# Side-chain replacements in a minibinder against a Shewanella PepSY domain-containing protein

A tryptophan, next to last in the chain, marked the binding site on this PepSY domain-containing protein from Shewanella. The rest of the site consisted largely of hydrophobic loop residues and acidic side chains. All structures and binding outcomes described here were computed, and none came from an experiment.

Target sequence: MARWLIGLLLVSGSSFASQGLYSLLSTGNYPMPAEMMQQLEQQHEGVISEFEADIENGELIYEFKMIDPQAKTITEYEYRAIDGSLKEREVSRLKNDDKDELSGVLMLQQNGHSLSEMLTLVNQESSGYIVKAEVDNDLGISYIELEILDIDGKRQLAFDIENKQLLPLLKWD

Starting binder, 67 residues: MRRLTPEERRRLKIYYIRIFSDMREEGRSLRELEELRRRLAREMTEDELEILDRVYDFFREKFRRRQ

The two are predicted to dock like this:
Amino acid sequence: MARWLIGLLLVSGSSFASQGLYSLLSTGNYPMPAEMMQQLEQQHEGVISEFEADIENGELIYEFKMIDPQAKTITEYEYRAIDGSLKEREVSRLKNDDKDELSGVLMLQQNGHSLSEMLTLVNQESSGYIVKAEVDNDLGISYIELEILDIDGKRQLAFDIENKQLLPLLKWD
Amino acid sequence: MRRLTPEERRRLKIYYIRIFSDMREEGRSLRELEELRRRLAREMTEDELEILDRVYDFFREKFRRRQ
Repeated sequence: MARWLIGLLLVSGSSFASQGLYSLLSTGNYPMPAEMMQQLEQQHEGVISEFEADIENGELIYEFKMIDPQAKTITEYEYRAIDGSLKEREVSRLKNDDKDELSGVLMLQQNGHSLSEMLTLVNQESSGYIVKAEVDNDLGISYIELEILDIDGKRQLAFDIENKQLLPLLKWD
Repeated sequence: MRRLTPEERRRLKIYYIRIFSDMREEGRSLRELEELRRRLAREMTEDELEILDRVYDFFREKFRRRQ
């Protein structure tokens, strides 16, 4: 959970981990994360609030987080990207420190929108692989914090869910 | 105007977010941020000041951590 919050080392150009991830994504024919999100939401109650593509033991893994506001649960899924098989599933309770993410999830539900829809809109205007997406809320604005990876490295963006347009980053570090 | 609509409040939030974010990206100091807030606040209504200060407080913390 906290592994992506600690200590991003900013290196000019591509890092070794980013180069490896880009190489896998650019040479493989992996399932589209947005399609997998749609399938999960069709099969289960809840809203996908987070996505991450990462390498674990040399293998491309897709991680999804689903919040069910009614059941007050969080379900985390890990899939092997190569064949779309489920590697791990873990259910936990929604906690108070999830309130901002929950606010963003509720905004998506109220407006009949999804994270997958928002990522599709971002891809229409931004090239590269979306390797991280997280629904959040700050200053009463529901948005998606994104990391996009291309041959030159990772860049961070924010996308306003209500206005469907880019925002300045609201979180640093 | 006496009372801002929800859409007007949201527009102002985004406006100040862009201004303060630009200052941070430019490497401007916390003192410069404080001075800008003071200048912006001089002719604001109570509603406008509420919005300004919500965004200002958010960015003030970001500037402080940078130093």

The starting binder met the target with helices 1 and 3. Its R10 formed salt bridges with target D160 and E162, its I17 and F58 lay against target L139 and L170, and its R24, F59 and K62 gathered around the tryptophan, target W172.

## R10K+K13L+F58L

When it came to R10K+K13L+F58L, predicted binding got far worse than at the start. Besides its salt bridges, binder R10 had hydrogen-bonded to target N163, while binder K13 had bonded to the backbone of target L139 and binder F58 had covered target D138, L139 and L170. The variant could not be placed reliably. Leucine offers neither a side-chain hydrogen bond nor an aromatic face, so several losses may have added up. The start remained the running best.

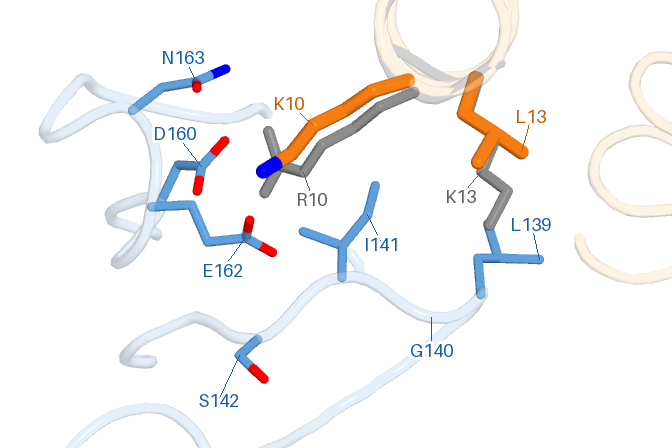
R10K and K13L laid onto the earlier pose near target L139, D160, E162 and N163, with old side chains gray, new ones orange and target residues blue. These views use one predicted model apiece and draw its polar contacts as dashes; only those that persist from model to model count as bonds in the text.

## R24F

Put simply, R24F was predicted to make the binder stick far less tightly. R24, on helix 1, had rested against target W172, and with phenylalanine no dependable pose emerged. A flexible, positively charged side chain may suit the tryptophan ring better than a rigid aromatic one.

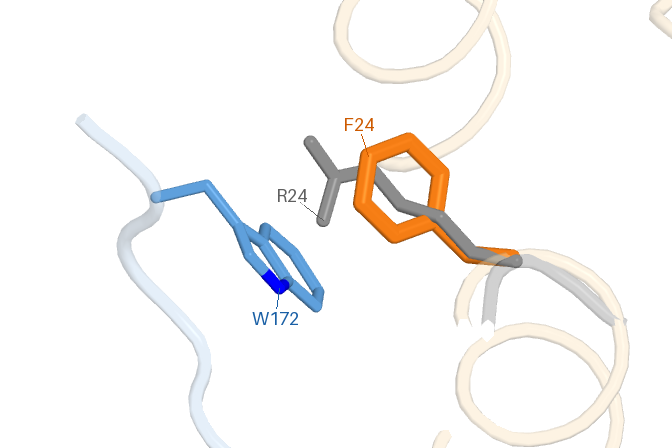
R24F laid onto the earlier pose beside target W172.

## R18Q+R54E

In the R18Q+R54E variant, the predicted interaction was strengthened. On helix 1, Q18 kept the contact with target P168 but gave up arginine's hydrogen bond to the backbone of target L166. On helix 3, E54 settled against target L139, which R54 had only grazed. Binder I14 meanwhile loosened from target L167. Less positive charge may suit this acidic site, though neither replacement was tested alone. Both were carried into the new running best.

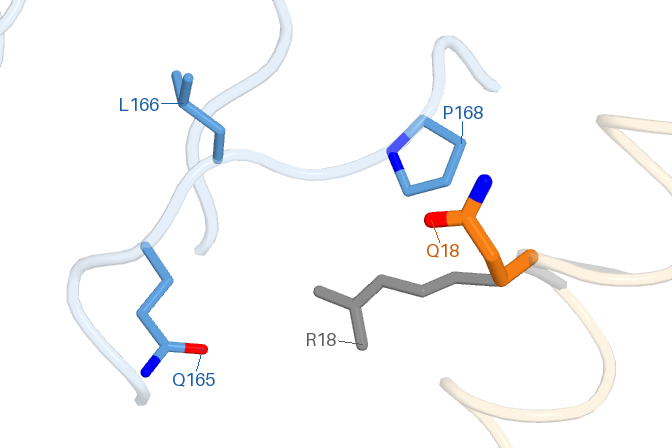
R18Q with target Q165, L166 and P168.

## Q18Y+E54M+F58R

With Q18Y+E54M+F58R, modelled binding got far worse, and the binder took a different pose. Y18 left target P168 for E145, Q156, L157, A158 and the backbone of L146, while binder M54 only brushed target L139. Binder R58 gained a salt bridge with target D138 but lacked phenylalanine's contact with target L170. The new contacts apparently could not make up for the original hydrophobic fit.

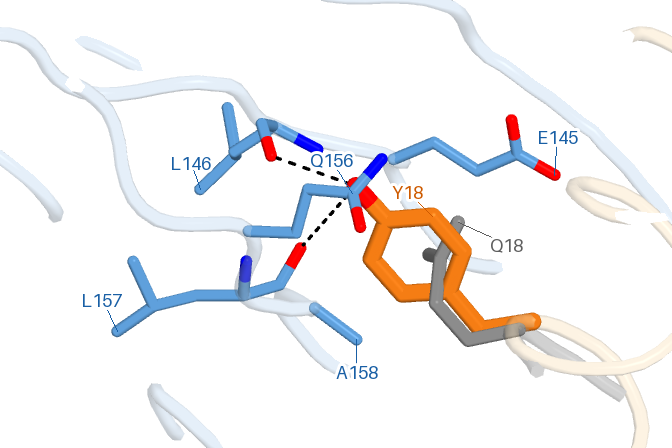
Q18Y with target E145, L146, Q156, L157 and A158, the old binder laid onto the new pose.

## D47E

D47E left the binder predicted to stick about as before. Neither acidic side chain made lasting contact with the target from this helix 3 position, which fits the neutral result. The replacement was not kept.

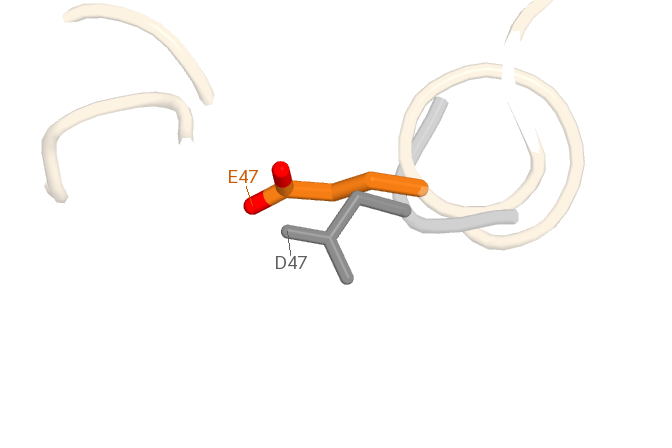
D47E, with no target residue near enough to draw.

## R10K+K13M

In the R10K+K13M variant, the computed interaction was weakened. K10 kept the salt bridges with target D160 and E162 and reached I141, but lost the hydrogen bond to N163. Binder M13 lay against target L139 and I141, as K13 did in the running best, but could not bond to the L139 backbone. Although binder I14 regained target L167, the missing hydrogen bonds probably mattered more.

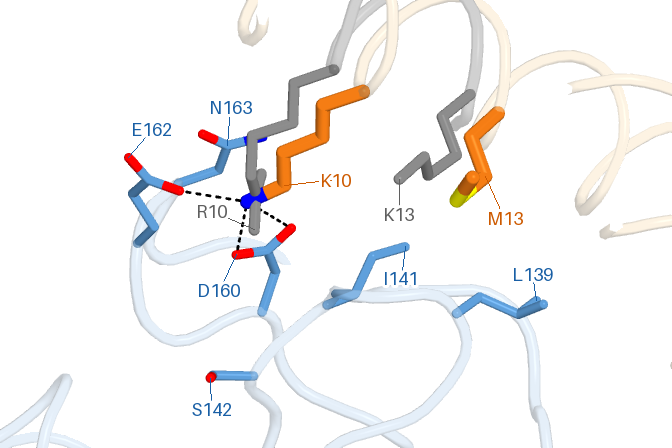
R10K and K13M with target L139, I141, D160, E162 and N163.

## R24E+K62L

As for R24E+K62L, predicted binding got far worse. R24 and K62 had met target W172 from helices 1 and 3, and without them the binder's placement was uncertain. Positive groups can interact favorably with a tryptophan ring, something neither glutamate nor leucine would reproduce.

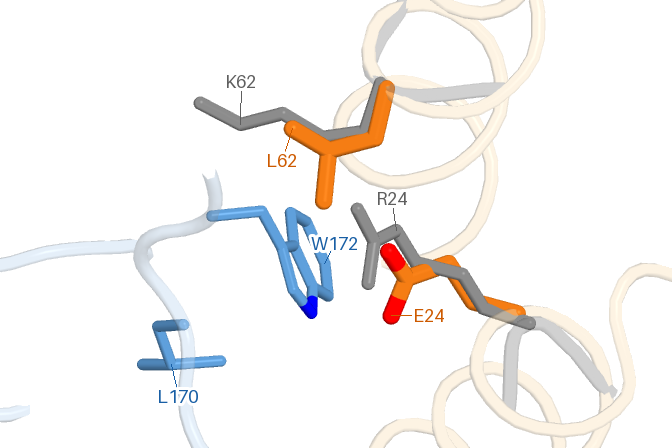
R24E and K62L laid onto the earlier pose near target L170 and W172.

## K13I+I14M+R24N

K13I+I14M+R24N made the binder stick far less tightly in the prediction. I13 lost the hydrogen bond to the target L139 backbone and scarcely reached L139 or I141. Binder M14 made fuller contact with target I141 and L167 than isoleucine had, and binder N24 still met target W172. The lost bond or the lost positive charges may have outweighed the added packing.

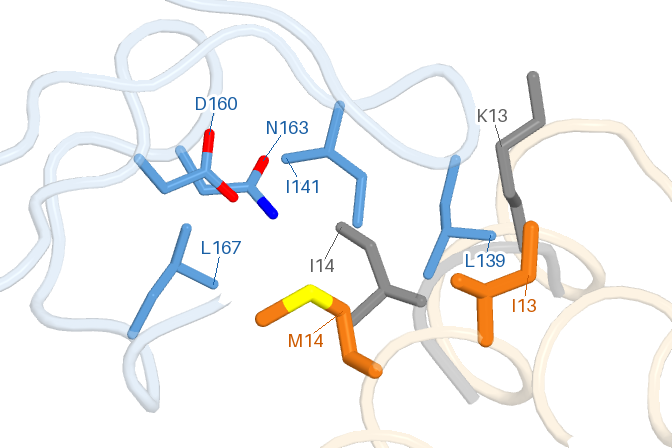
K13I and I14M with target L139, I141 and L167.

## K13N+S21W

In the K13N+S21W variant, the modelled interaction was greatly weakened, and no trustworthy pose was found. Asparagine may be too short to reach the target L139 backbone as K13 had. Binder S21 had sat against target P168, where a bulky tryptophan could crowd the loop. Either replacement might have been responsible.

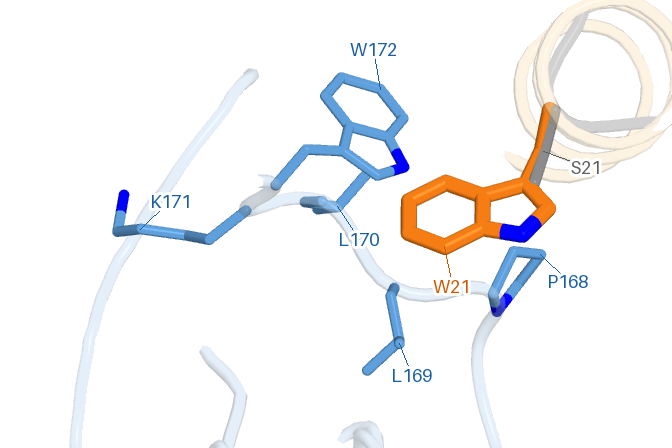
S21W laid onto the earlier pose beside target P168 through W172.

## R10Y+R24G+F59Y

When it came to R10Y+R24G+F59Y, predicted binding got far worse, leaving the pose unresolved. Tyrosine lacks the charge that had paired binder R10 with target D160 and E162, and glycine has no side chain to offer target W172. F59Y added a hydroxyl to a ring that had lain against target L170 and W172. Both ends of the interface were probably disturbed at once.

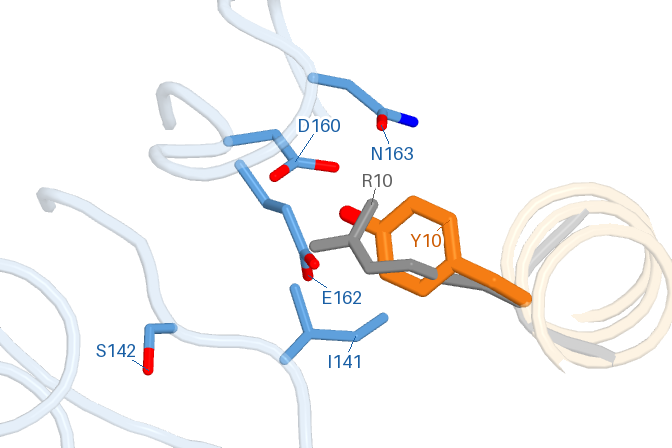
R10Y laid onto the earlier pose near target D160, E162 and N163.

## R24E+F58M+R66Y

Put simply, R24E+F58M+R66Y was expected to make the binder stick far less tightly. No reliable complex was obtained. R66, at the end of helix 3, had made no sustained target contact. The likelier causes were therefore the charge reversal beside target W172 and the loss of the F58 ring from target D138, L139 and L170.

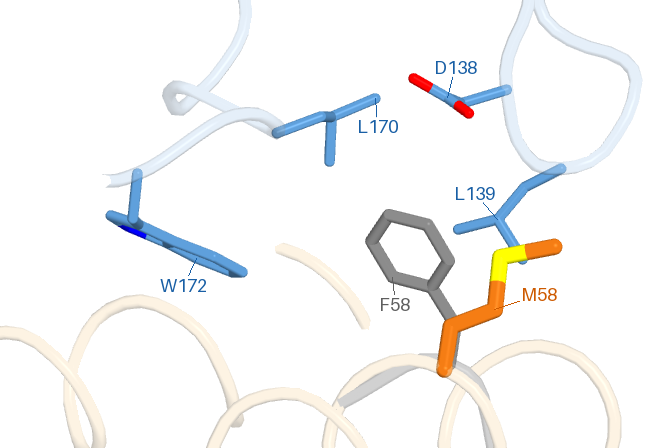
F58M laid onto the earlier pose near target D138, L139, L170 and W172.

## R11E+R37Y+M44A

In the R11E+R37Y+M44A variant, the predicted interaction was strengthened. These positions, on helix 1, helix 2 and a loop respectively, had no persistent target contact before or after, so contacts did not explain the gain. Lower positive charge or an effect on the binder's own fold may have contributed. All three replacements entered the running best.

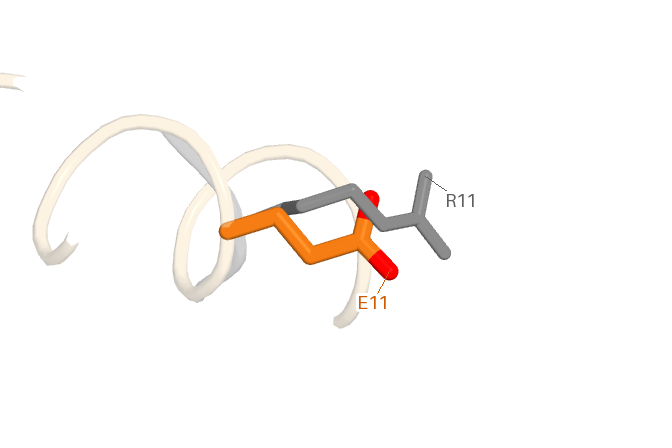
R11E, with no target residue within drawing range.

## D47E on the updated running best

With D47E in this background, computed binding stayed about where it was. The position again lay clear of the target, and the running best kept its aspartate.

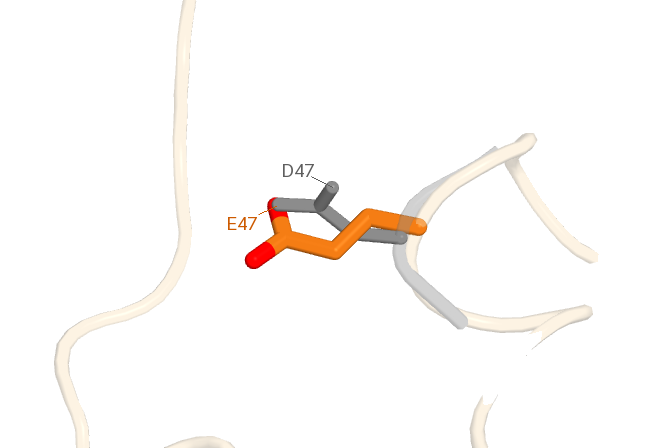
D47E, with no target residue close enough to show.

## I17Y+F58W

I17Y+F58W was predicted to loosen the binder's hold greatly. Y17 hydrogen-bonded to target D138 but lost isoleucine's contacts with P168 and L170. Binder W58 also lost target L170, leaving both new rings against D138 and L139.

The pose shifted, bringing binder I14 onto target I141 and binder V55 onto target L139. At the same time, binder R10, R24 and E54 lost their contacts with target N163, W172 and L139, respectively. Together, the larger rings seemed too bulky for the original fit.

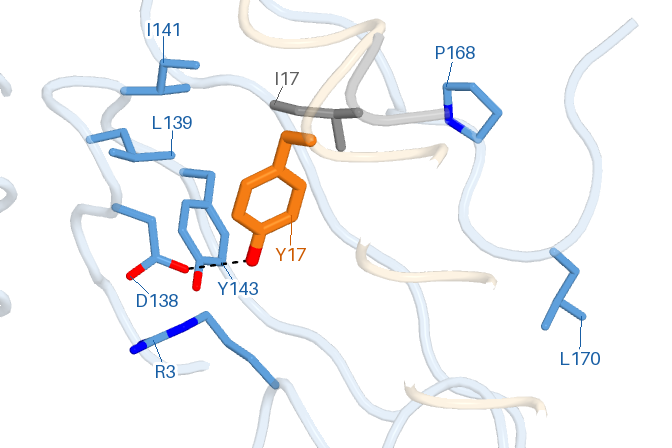
I17Y with target D138, L139, P168 and L170.

## E11R+I14F+S21A

In the E11R+I14F+S21A variant, the modelled interaction was much weakened. R11 stayed off the target, F14 pressed against target I141 and L167 where isoleucine had made only light contact, and binder A21 hardly reached target P168. Elsewhere, binder R10 lost its bond to target N163, and binder I17 and Q18 came away from target L170 and P168. The phenylalanine may have nudged helix 1 out of place, although its effect was not isolated.

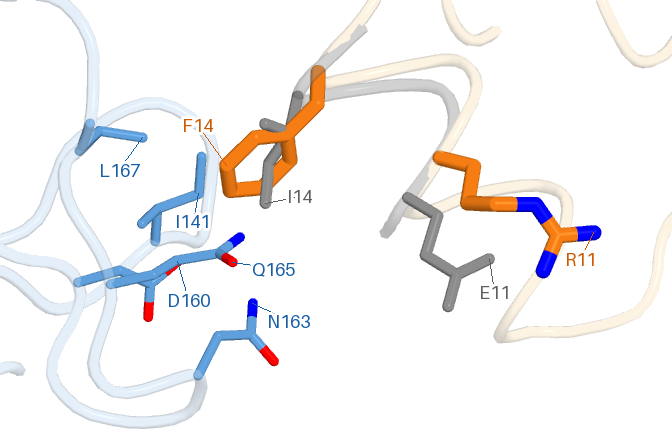
I14F and E11R with target I141, D160, N163 and L167.

## L36V

When it came to L36V, predicted binding got better. Neither side chain engaged the target from this helix 2 position, yet contacts appeared on helix 1. Binder S21 hydrogen-bonded to the backbone of target L169, and binder E25 both lay against target W172 and hydrogen-bonded to it. The smaller valine may have let the helices settle differently. This variant became the running best.

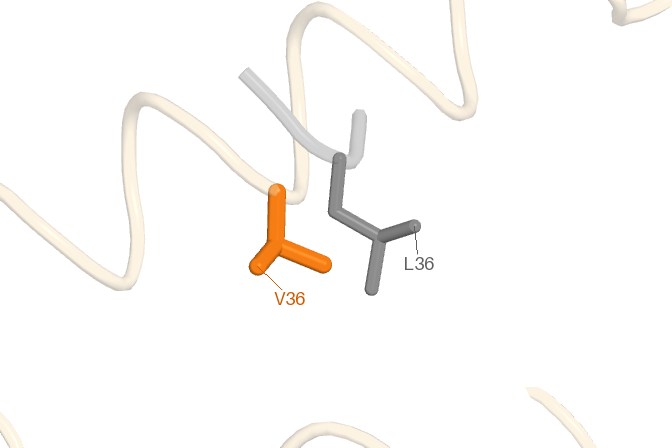
L36V, with no target residue near enough to appear.

## The overall best: R11E+R18Q+L36V+R37Y+M44A+R54E

The L36V variant, carrying the replacements kept earlier, was the overall best. It was predicted to bind far better than the start, and its interface was modelled with confidence.

Final sequence: MRRLTPEERRELKIYYIQIFSDMREEGRSLRELEEVYRRLAREATEDELEILDEVYDFFREKFRRRQ

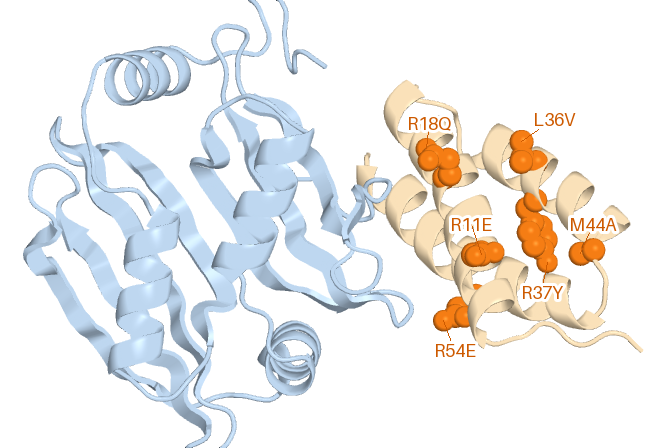
The whole final complex, with the target pale blue, the binder pale orange and the side chains that differ from the start as orange spheres.

## What this target wants from a binder

At the polar end of the site, the predictions favored arginine at binder position 10, reaching target D160, E162 and N163, and lysine at 13, bonding to the target L139 backbone. In the hydrophobic middle, they favored binder I17 and F58 against target L139 and L170, with binder I14 beside target L167, Q18 beside target P168 and E54 beside target L139. A small serine at 21 supplied a hydrogen bond to the target loop.

Around target W172, the favored arrangement combined binder R24 and K62, both long and positive, with aromatic F59 and hydrogen-bonding E25. The evidence was clearest for R24: every variant that replaced it fared far worse, including one with no other change. The other interface preferences rested on combined replacements or on modelled contacts alone.

The predictions argued against variants that put larger aromatic rings at 14, 17, 18, 21 or 58, took the ring away from 58, or gave up the hydrogen bonds from 10 and 13. Predicted gains came with those central contacts left intact, alongside reduced positive charge at the periphery and changes away from the interface.